Designing an antibody Fv against a NIPSNAP domain-containing protein

The target is a NIPSNAP domain-containing protein from Pseudomonadota.

Target sequence: MTRLVEIRTYRLKPGVAEAFHHAVHTVAVPMLKSRNMDVVAYGHSDHEEATYYLIRSYASRAALEAEQDAFYGSSEWKNGPRAELVDRIETYMNTLIWLSEDAIISMRELNKA

Starting Fv, numbered sequentially along each chain: VH: EVQLVESGGVLVKPGGSLKLSCAASGFLFGQFPMSWVRQTPEKRLEWVATIGTLGVLTYYTDDVKGRFTVSRDNARNNLFLQMSHLRSEDTGIYYCSRIGLWDALDFWGRGTTLTVSS VL: DIQMTQSPTSLSVSVGETVTITCRISENIYNDLAWYQQKEGKSPQLLVYAASSLADGVPSRFSGSGSGTQYSLKINSLQSEDFGNYYCQHLNKGIITFGGGTKVEIK

A model of the two together, with the target as the first chain:
């Protein structure tokens, strides 16, 4: 059984990585989870540059588009964390891969304390 | 550099059909939602259609529903607008545009001119 | 349906004057508004996004402001290259709405 995994990577503006992470961790991720979106893992990348990752999973390409359209089109996102997150992004890239549920379970370990 | 180049606009009789194309380069095309916007002879901008990054989710302005279909080929960096049952009010310059992170149309093509006339 | 009313429809002005264009929207759009400039014979170009942020390379004589249901684009000390058409725009869940446009022409 496989799911569609989005690996989103960001290049951030200089000097903003800690503030970006704080907003992702305390505001954006809880908001995503409250809409039953599957946030697999997120955090700083192991790079000298200010880079960051967000990994999410979906049932299908159609589910990805519908869930993201509903979330990013919502007033909660637009009136909440959007400005402070998006202002800190220089560029981003999404990579889409199909992974087994076991592979995804292993990826969730990236954020366990 | 980001480039969007529309093509396919011609003179067509009312009731006719036509397919417009938009060739994208200089950016990762499949990462961005795209739209078609037309400009009337009176210089009004009218949104026509929007398509999601993967080509599944589409939106259309009401007066083109059932007549126009937007699609994309991410492997070849092309956006398309298939048009049928063309009317004189469809006359205009058709632009493809990229939707950026702030829901703004941050890049526009050069446009292709469609004329629907007897 | 979101309705966007842009005013004035046209302006006849001299170089050096200050111009204000207004966009009124039928509901609160939370500063999710863009402004575009279209010079004669060219494609539209993004000027302002998120109500008040200038796109890269846009001169500082342009500024966007507003909130809620009313937004404005101001051109301080208009230059000869600023003549053309201006449009406001909002996007909501894939649906795009434009204002009717404002033609700014030389007096």

All structures and outcomes here are model-based predictions, and none has been tested experimentally.

Which label fits the predicted effect of VH L54R: beneficial, detrimental, or neutral? Result: Highly detrimental. Leu54 in CDR-H2 rests against target Arg61, Glu65 and Leu96, and its backbone hydrogen-bonds to Glu65. With arginine, no reliable pose emerges. A positive charge probably suits neither the greasy Leu96 nor the like-charged Arg61.

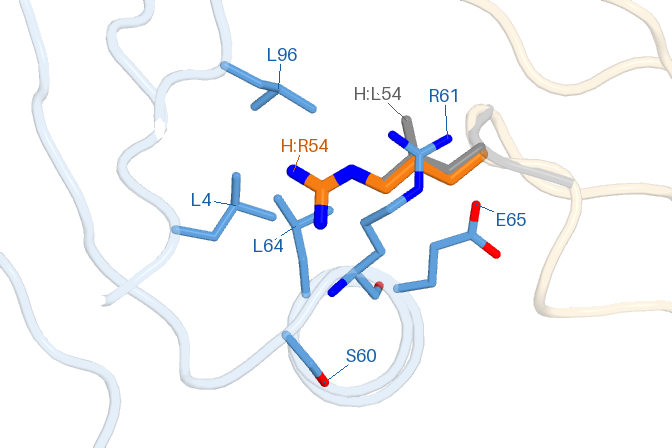
VH L54R overlaid on the parent's pose near target Arg61, Glu65 and Leu96, with the old side chain gray, the new one orange and target residues blue. Each close-up shows one of several predicted models, with close polar atoms joined by dashes; the discussion ignores those that don't recur across predictions.

Do VH F29L and D103N together tend to improve or spoil predicted binding? Result: They spoil it badly, leaving no dependable pose. Phe29 has no stable target contact, while Asp103 in CDR-H3 forms a salt bridge with target Arg82. Losing that charge could matter, but so could altering Phe29's support of CDR-H1.

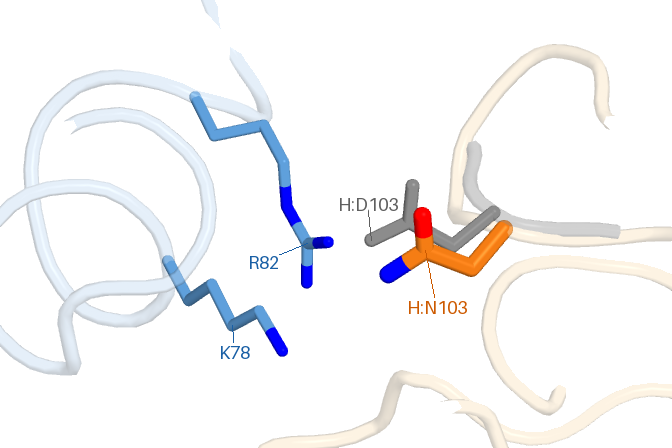
VH D103N overlaid on the parent's pose, with target Lys78 and Arg82.

What is your verdict on VH L101I: a help, a hindrance, or neither? Result: A severe predicted hindrance. Leu101 lies against target Val86 and Tyr92, yet its isomer yields no trustworthy pose. Isoleucine branches next to the backbone, which may crowd this site or distort CDR-H3.

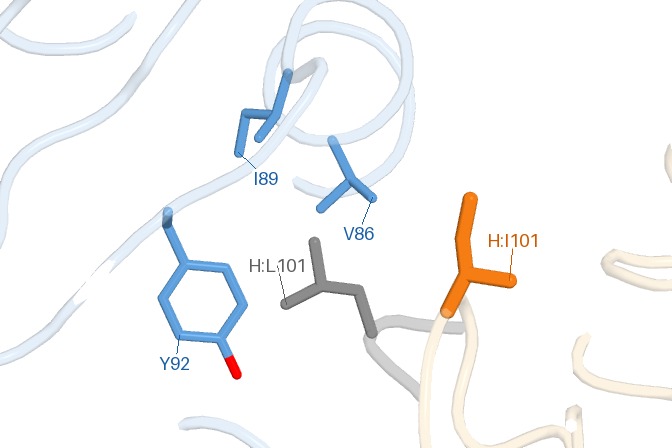
VH L101I overlaid on the parent's pose, with target Val86, Ile89 and Tyr92.

Good or bad for predicted binding: VH G100D? Result: Good, and this variant becomes the parent. Neither residue makes a lasting target contact, and VH Thr53 loses its backbone hydrogen bond to target Glu65. The contacts do not explain the gain, though aspartate might steady CDR-H3.

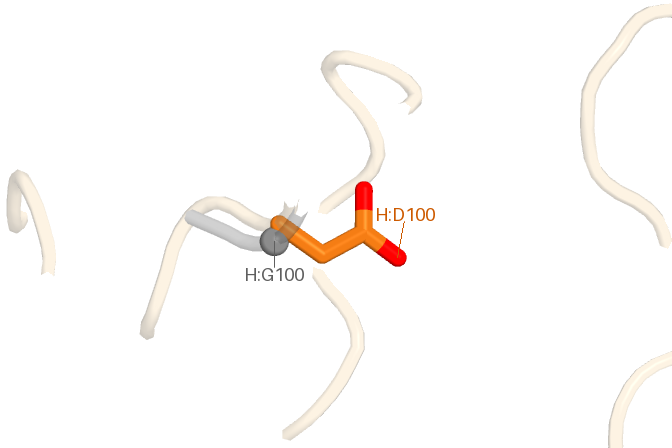
VH G100D, with no target residue near enough to be drawn.

Is VH G55Y predicted to be beneficial, detrimental, or neutral? Result: Strongly detrimental. The backbone of Gly55 hydrogen-bonds to target Glu65, whereas tyrosine only grazes that residue, although VH Leu54 gains contact with target Leu64. This turn may need glycine's small size or backbone freedom.

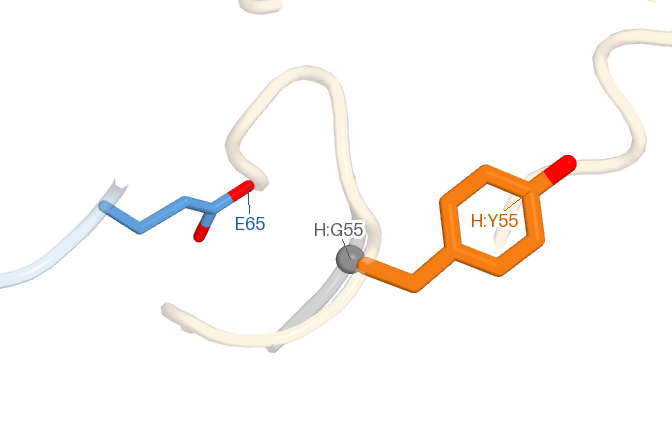
VH G55Y beside target Glu65.

Would you expect VH P33K to improve or spoil binding? Result: It is predicted to improve it, and is carried forward. Pro33 in CDR-H1 has no consistent contact, and lysine just brushes target Asp69. VH Gln31 trades one hydrogen bond to target Asn94 for packing and a backbone hydrogen bond at Tyr92, while VH Leu54 reaches target Leu64. Charge attraction or a resettled loop could be responsible.

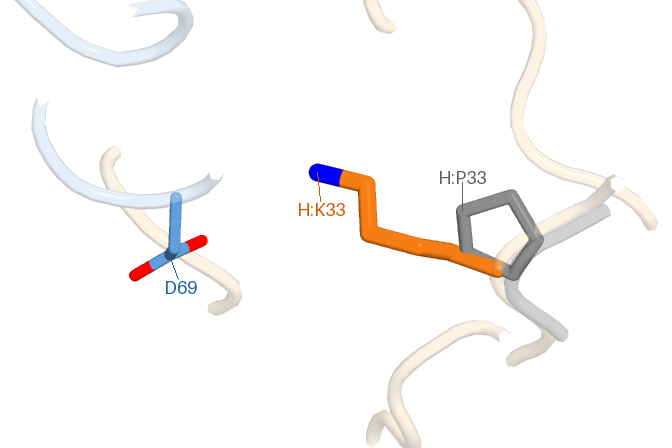
VH P33K beside target Asp69.

A help, a hindrance, or neither: VL Y30W? Result: Neither, by prediction, so the parent stays. Both rings lie against target Asn79 from CDR-L1, and the larger one finds no additional partner.

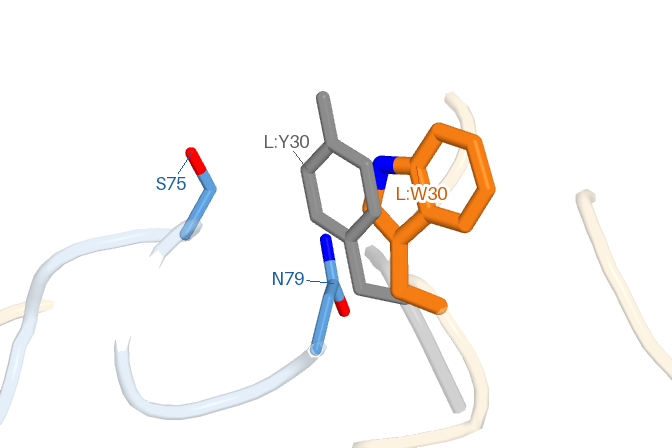
VL Y30W with target Ser75 and Asn79.

Are VH W102F and D103G, taken together, good or bad for predicted binding? Result: Very bad. Trp102 covers target Arg82, Ala83, Val86 and Asp87, while phenylalanine reaches only Arg82 and Val86. Glycine gives up the salt bridges that Asp103 makes with Lys78 and Arg82 in this parent. VH Gln31 also lets go of target Tyr92 and Met93, regaining a hydrogen bond to Asn94. Both replacements remove contacts, so neither can be blamed alone.

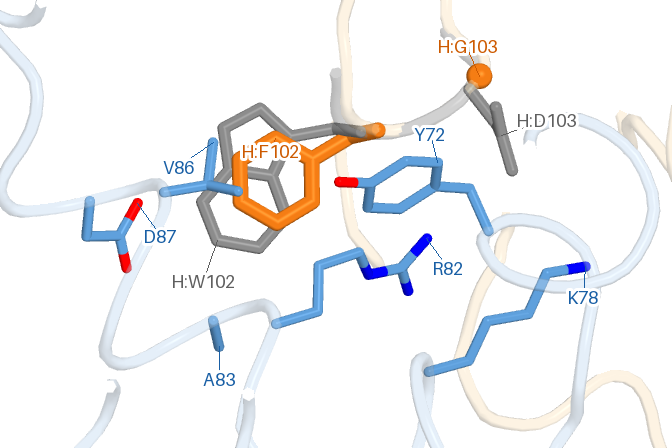
VH W102F and D103G with target Lys78, Arg82, Ala83, Val86 and Asp87.

How would you label VL N92Y: beneficial, detrimental, or neutral? Result: Neutral in the prediction, and not retained. Asn92 in CDR-L3 skims target Gly73, and tyrosine skims Gly73 and Lys78. Such glancing contact apparently adds little.

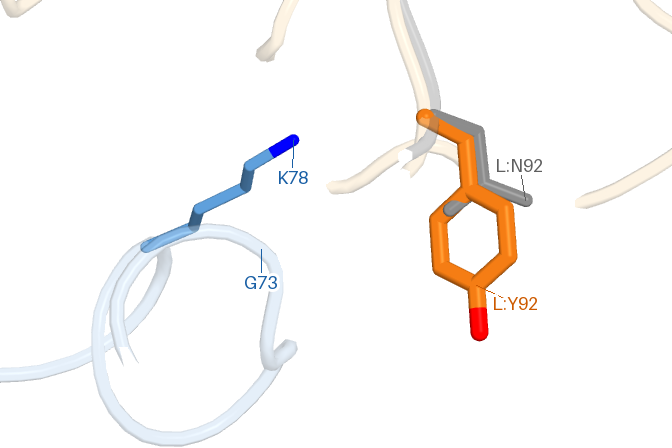
VL N92Y with target Gly73 and Lys78.

Does combining VH G55Y with VL Y30K tend to improve or spoil predicted binding? Result: It spoils it greatly. Lys30 keeps the contact with target Asn79, and this time Tyr55 preserves the backbone hydrogen bond to target Glu65, so these contacts do not explain the loss. G55Y is the likelier cause, having done similar harm alone.

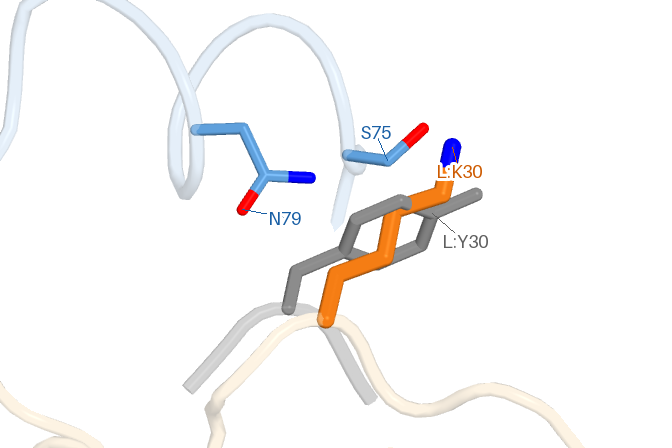
VL Y30K with target Ser75 and Asn79.

Your verdict on VL K93N: help, hindrance, or neither? Result: Neither, really, as modelled, and the parent stands. Lys93 rests on target Gly73, which the shorter asparagine scarcely reaches. That contact seems to contribute little.

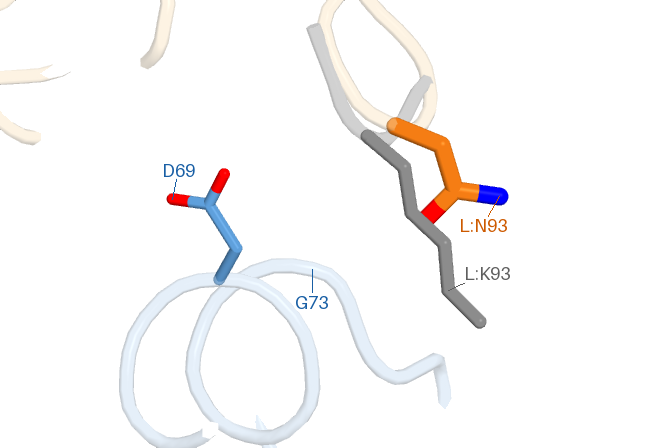
VL K93N with target Asp69 and Gly73.

Good or bad for predicted binding: VL Y30F? Result: Neither good nor bad, so Tyr30 stays. Phenylalanine meets target Asn79 as tyrosine does, suggesting that the hydroxyl is dispensable.

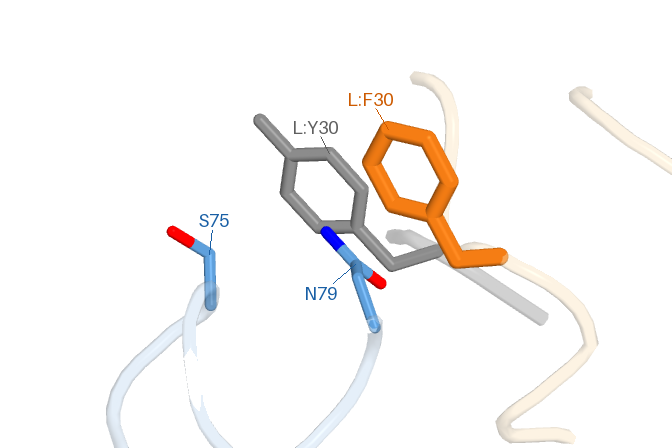
VL Y30F with target Ser75 and Asn79.

Beneficial, detrimental, or neutral: what is predicted for VH L28V? Result: Neutral, leaving the parent unchanged. Leucine and valine both touch target Met93, so a smaller hydrophobic side chain appears sufficient at this CDR-H1 position.

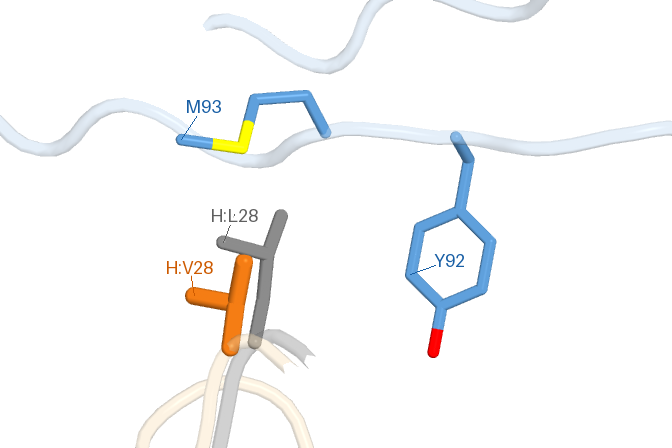
VH L28V with target Tyr92 and Met93.

Should VL Y30S together with K93R improve or spoil binding? Result: The pair is predicted to improve it, and gives the new parent. Ser30 contacts target Lys78 where tyrosine met Asn79. Arg93 keeps the Gly73 contact, adds Ala70 and forms a salt bridge with target Asp69, while VH Asp103 loses its bridge to Arg82. Arginine's long reach to an acidic partner is a plausible reason, but neither replacement is tested alone.

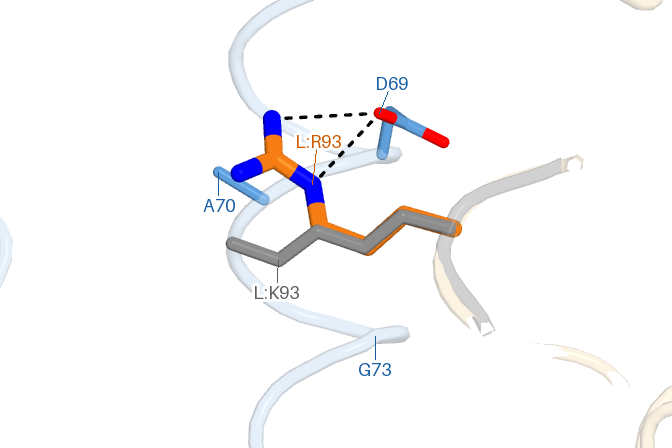
VL K93R with target Asp69, Ala70 and Gly73.

Are VH L57Y and VL S30T jointly a help, a hindrance, or neither? Result: A predicted hindrance. Leu57 lies along target Glu65 and Asp69, whereas tyrosine shifts to Ala62 and Ala66, keeping the backbone hydrogen bond to Glu65. VH Tyr59 stops packing against Asp69, and VH Val56 picks up Arg61. Thr30 adds target Ser75 and Asn79 to the Lys78 contact. Looser coverage of Asp69 may outweigh the additions, though the two effects cannot be separated.

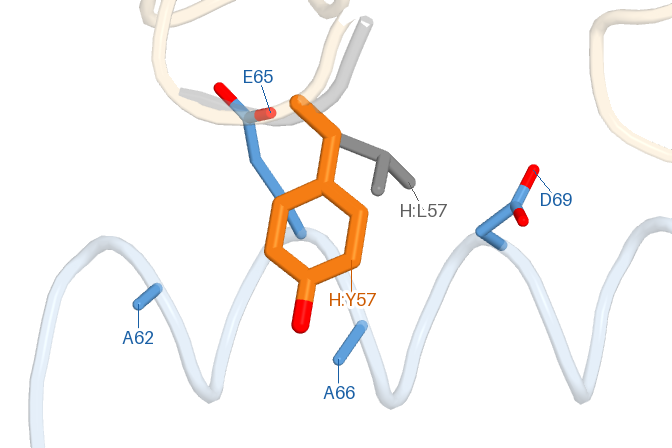
VH L57Y with target Ala62, Glu65, Ala66 and Asp69.

Good or bad for predicted binding: VH L101E with VL N92S? Result: Neither, and the parent is kept. Glutamate preserves leucine's contacts with target Val86 and Tyr92 and adds a hydrogen bond to Tyr92. Serine drops the faint contact of Asn92 with target Gly73. Like leucine, glutamate is unbranched next to the backbone, so shape may matter more than hydrophobicity at VH 101, unless the two replacements offset each other.

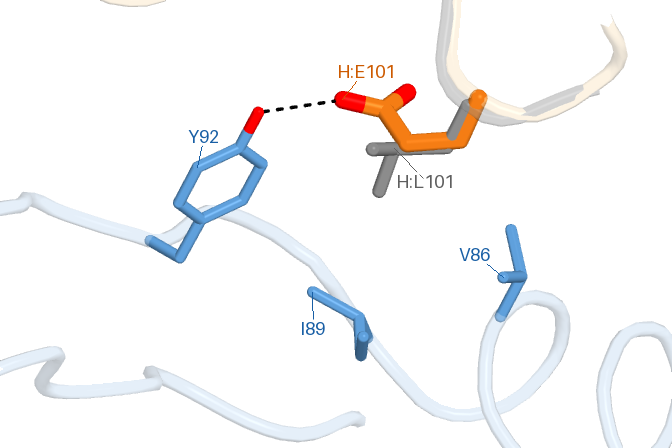
VH L101E with target Val86, Ile89 and Tyr92.

Which label goes to VL D32W with R93F: beneficial, detrimental, or neutral? Result: Highly detrimental, by prediction. Asp32 forms salt bridges with target Lys78 and Arg82, whereas tryptophan lies against Arg82, Ala83 and Val86. Phe93 touches target Asp69 and Gly73 but loses arginine's salt bridge and Ala70 contact. VH Trp102 loses Arg82 as VH Asp103 regains it, and VH Gln31 shifts from target Tyr92 toward Asn94. Aromatic packing seems a poor substitute for these charge pairs, though each replacement's share is unknown.

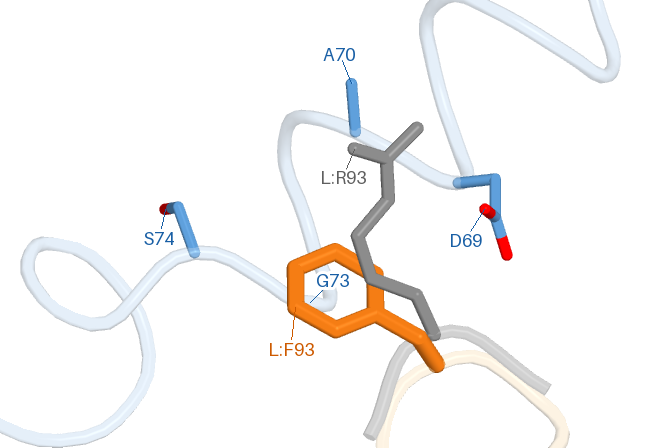
VL R93F with target Asp69, Ala70 and Gly73.

The best design overall carries VH P33K and G100D with VL Y30S and K93R. It is predicted to bind far better than the starting Fv, with a confidently modelled interface.

Final sequence: VH: EVQLVESGGVLVKPGGSLKLSCAASGFLFGQFKMSWVRQTPEKRLEWVATIGTLGVLTYYTDDVKGRFTVSRDNARNNLFLQMSHLRSEDTGIYYCSRIDLWDALDFWGRGTTLTVSS VL: DIQMTQSPTSLSVSVGETVTITCRISENISNDLAWYQQKEGKSPQLLVYAASSLADGVPSRFSGSGSGTQYSLKINSLQSEDFGNYYCQHLNRGIITFGGGTKVEIK

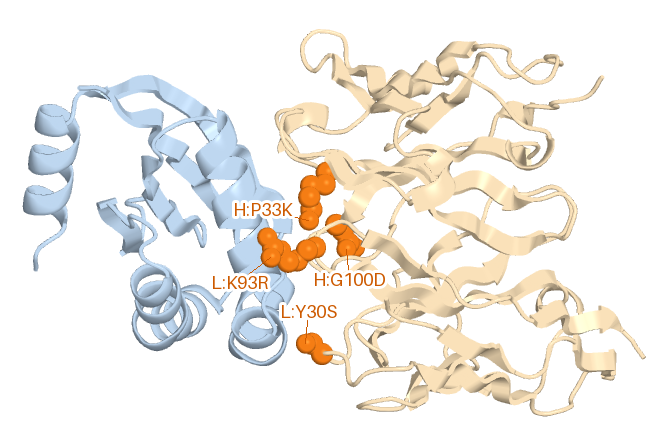
The final complex, with the target pale blue, the binder pale orange and side chains that differ from the start as orange spheres.

What, then, does this target want? Around its helical Glu65, the predictions favor backbone hydrogen bonds from VH 54 to 57, with hydrophobic Leu54, compact Gly55 and the original Leu57. Target Asp69 takes a hydrogen bond from VH Tyr59 and a salt bridge from VL Arg93, with VH Lys33 also favored. Target Lys78 and Arg82 suit acidic partners, VL Asp32 and VH Asp103, while the backbone of VL Leu91 also bonds to Lys78.

The predictions also favor broad coverage of target Arg82 to Asp87 by VH Trp102, and a side chain unbranched near the backbone at VH 101, against Val86 and Tyr92. Along the target strand from Tyr92 to Asn94, VH Gln31 supplies hydrogen bonds and VH 28 a modest hydrophobic contact. Aspartate is preferred to glycine at VH 100 despite making no steady contact, and VL 30 and 92 appear fairly permissive.

The predictions argue against arginine at VH 54, tyrosine at VH 55, isoleucine at VH 101, and combinations that shrink Trp102 or remove the charges facing target Asp69, Lys78 and Arg82.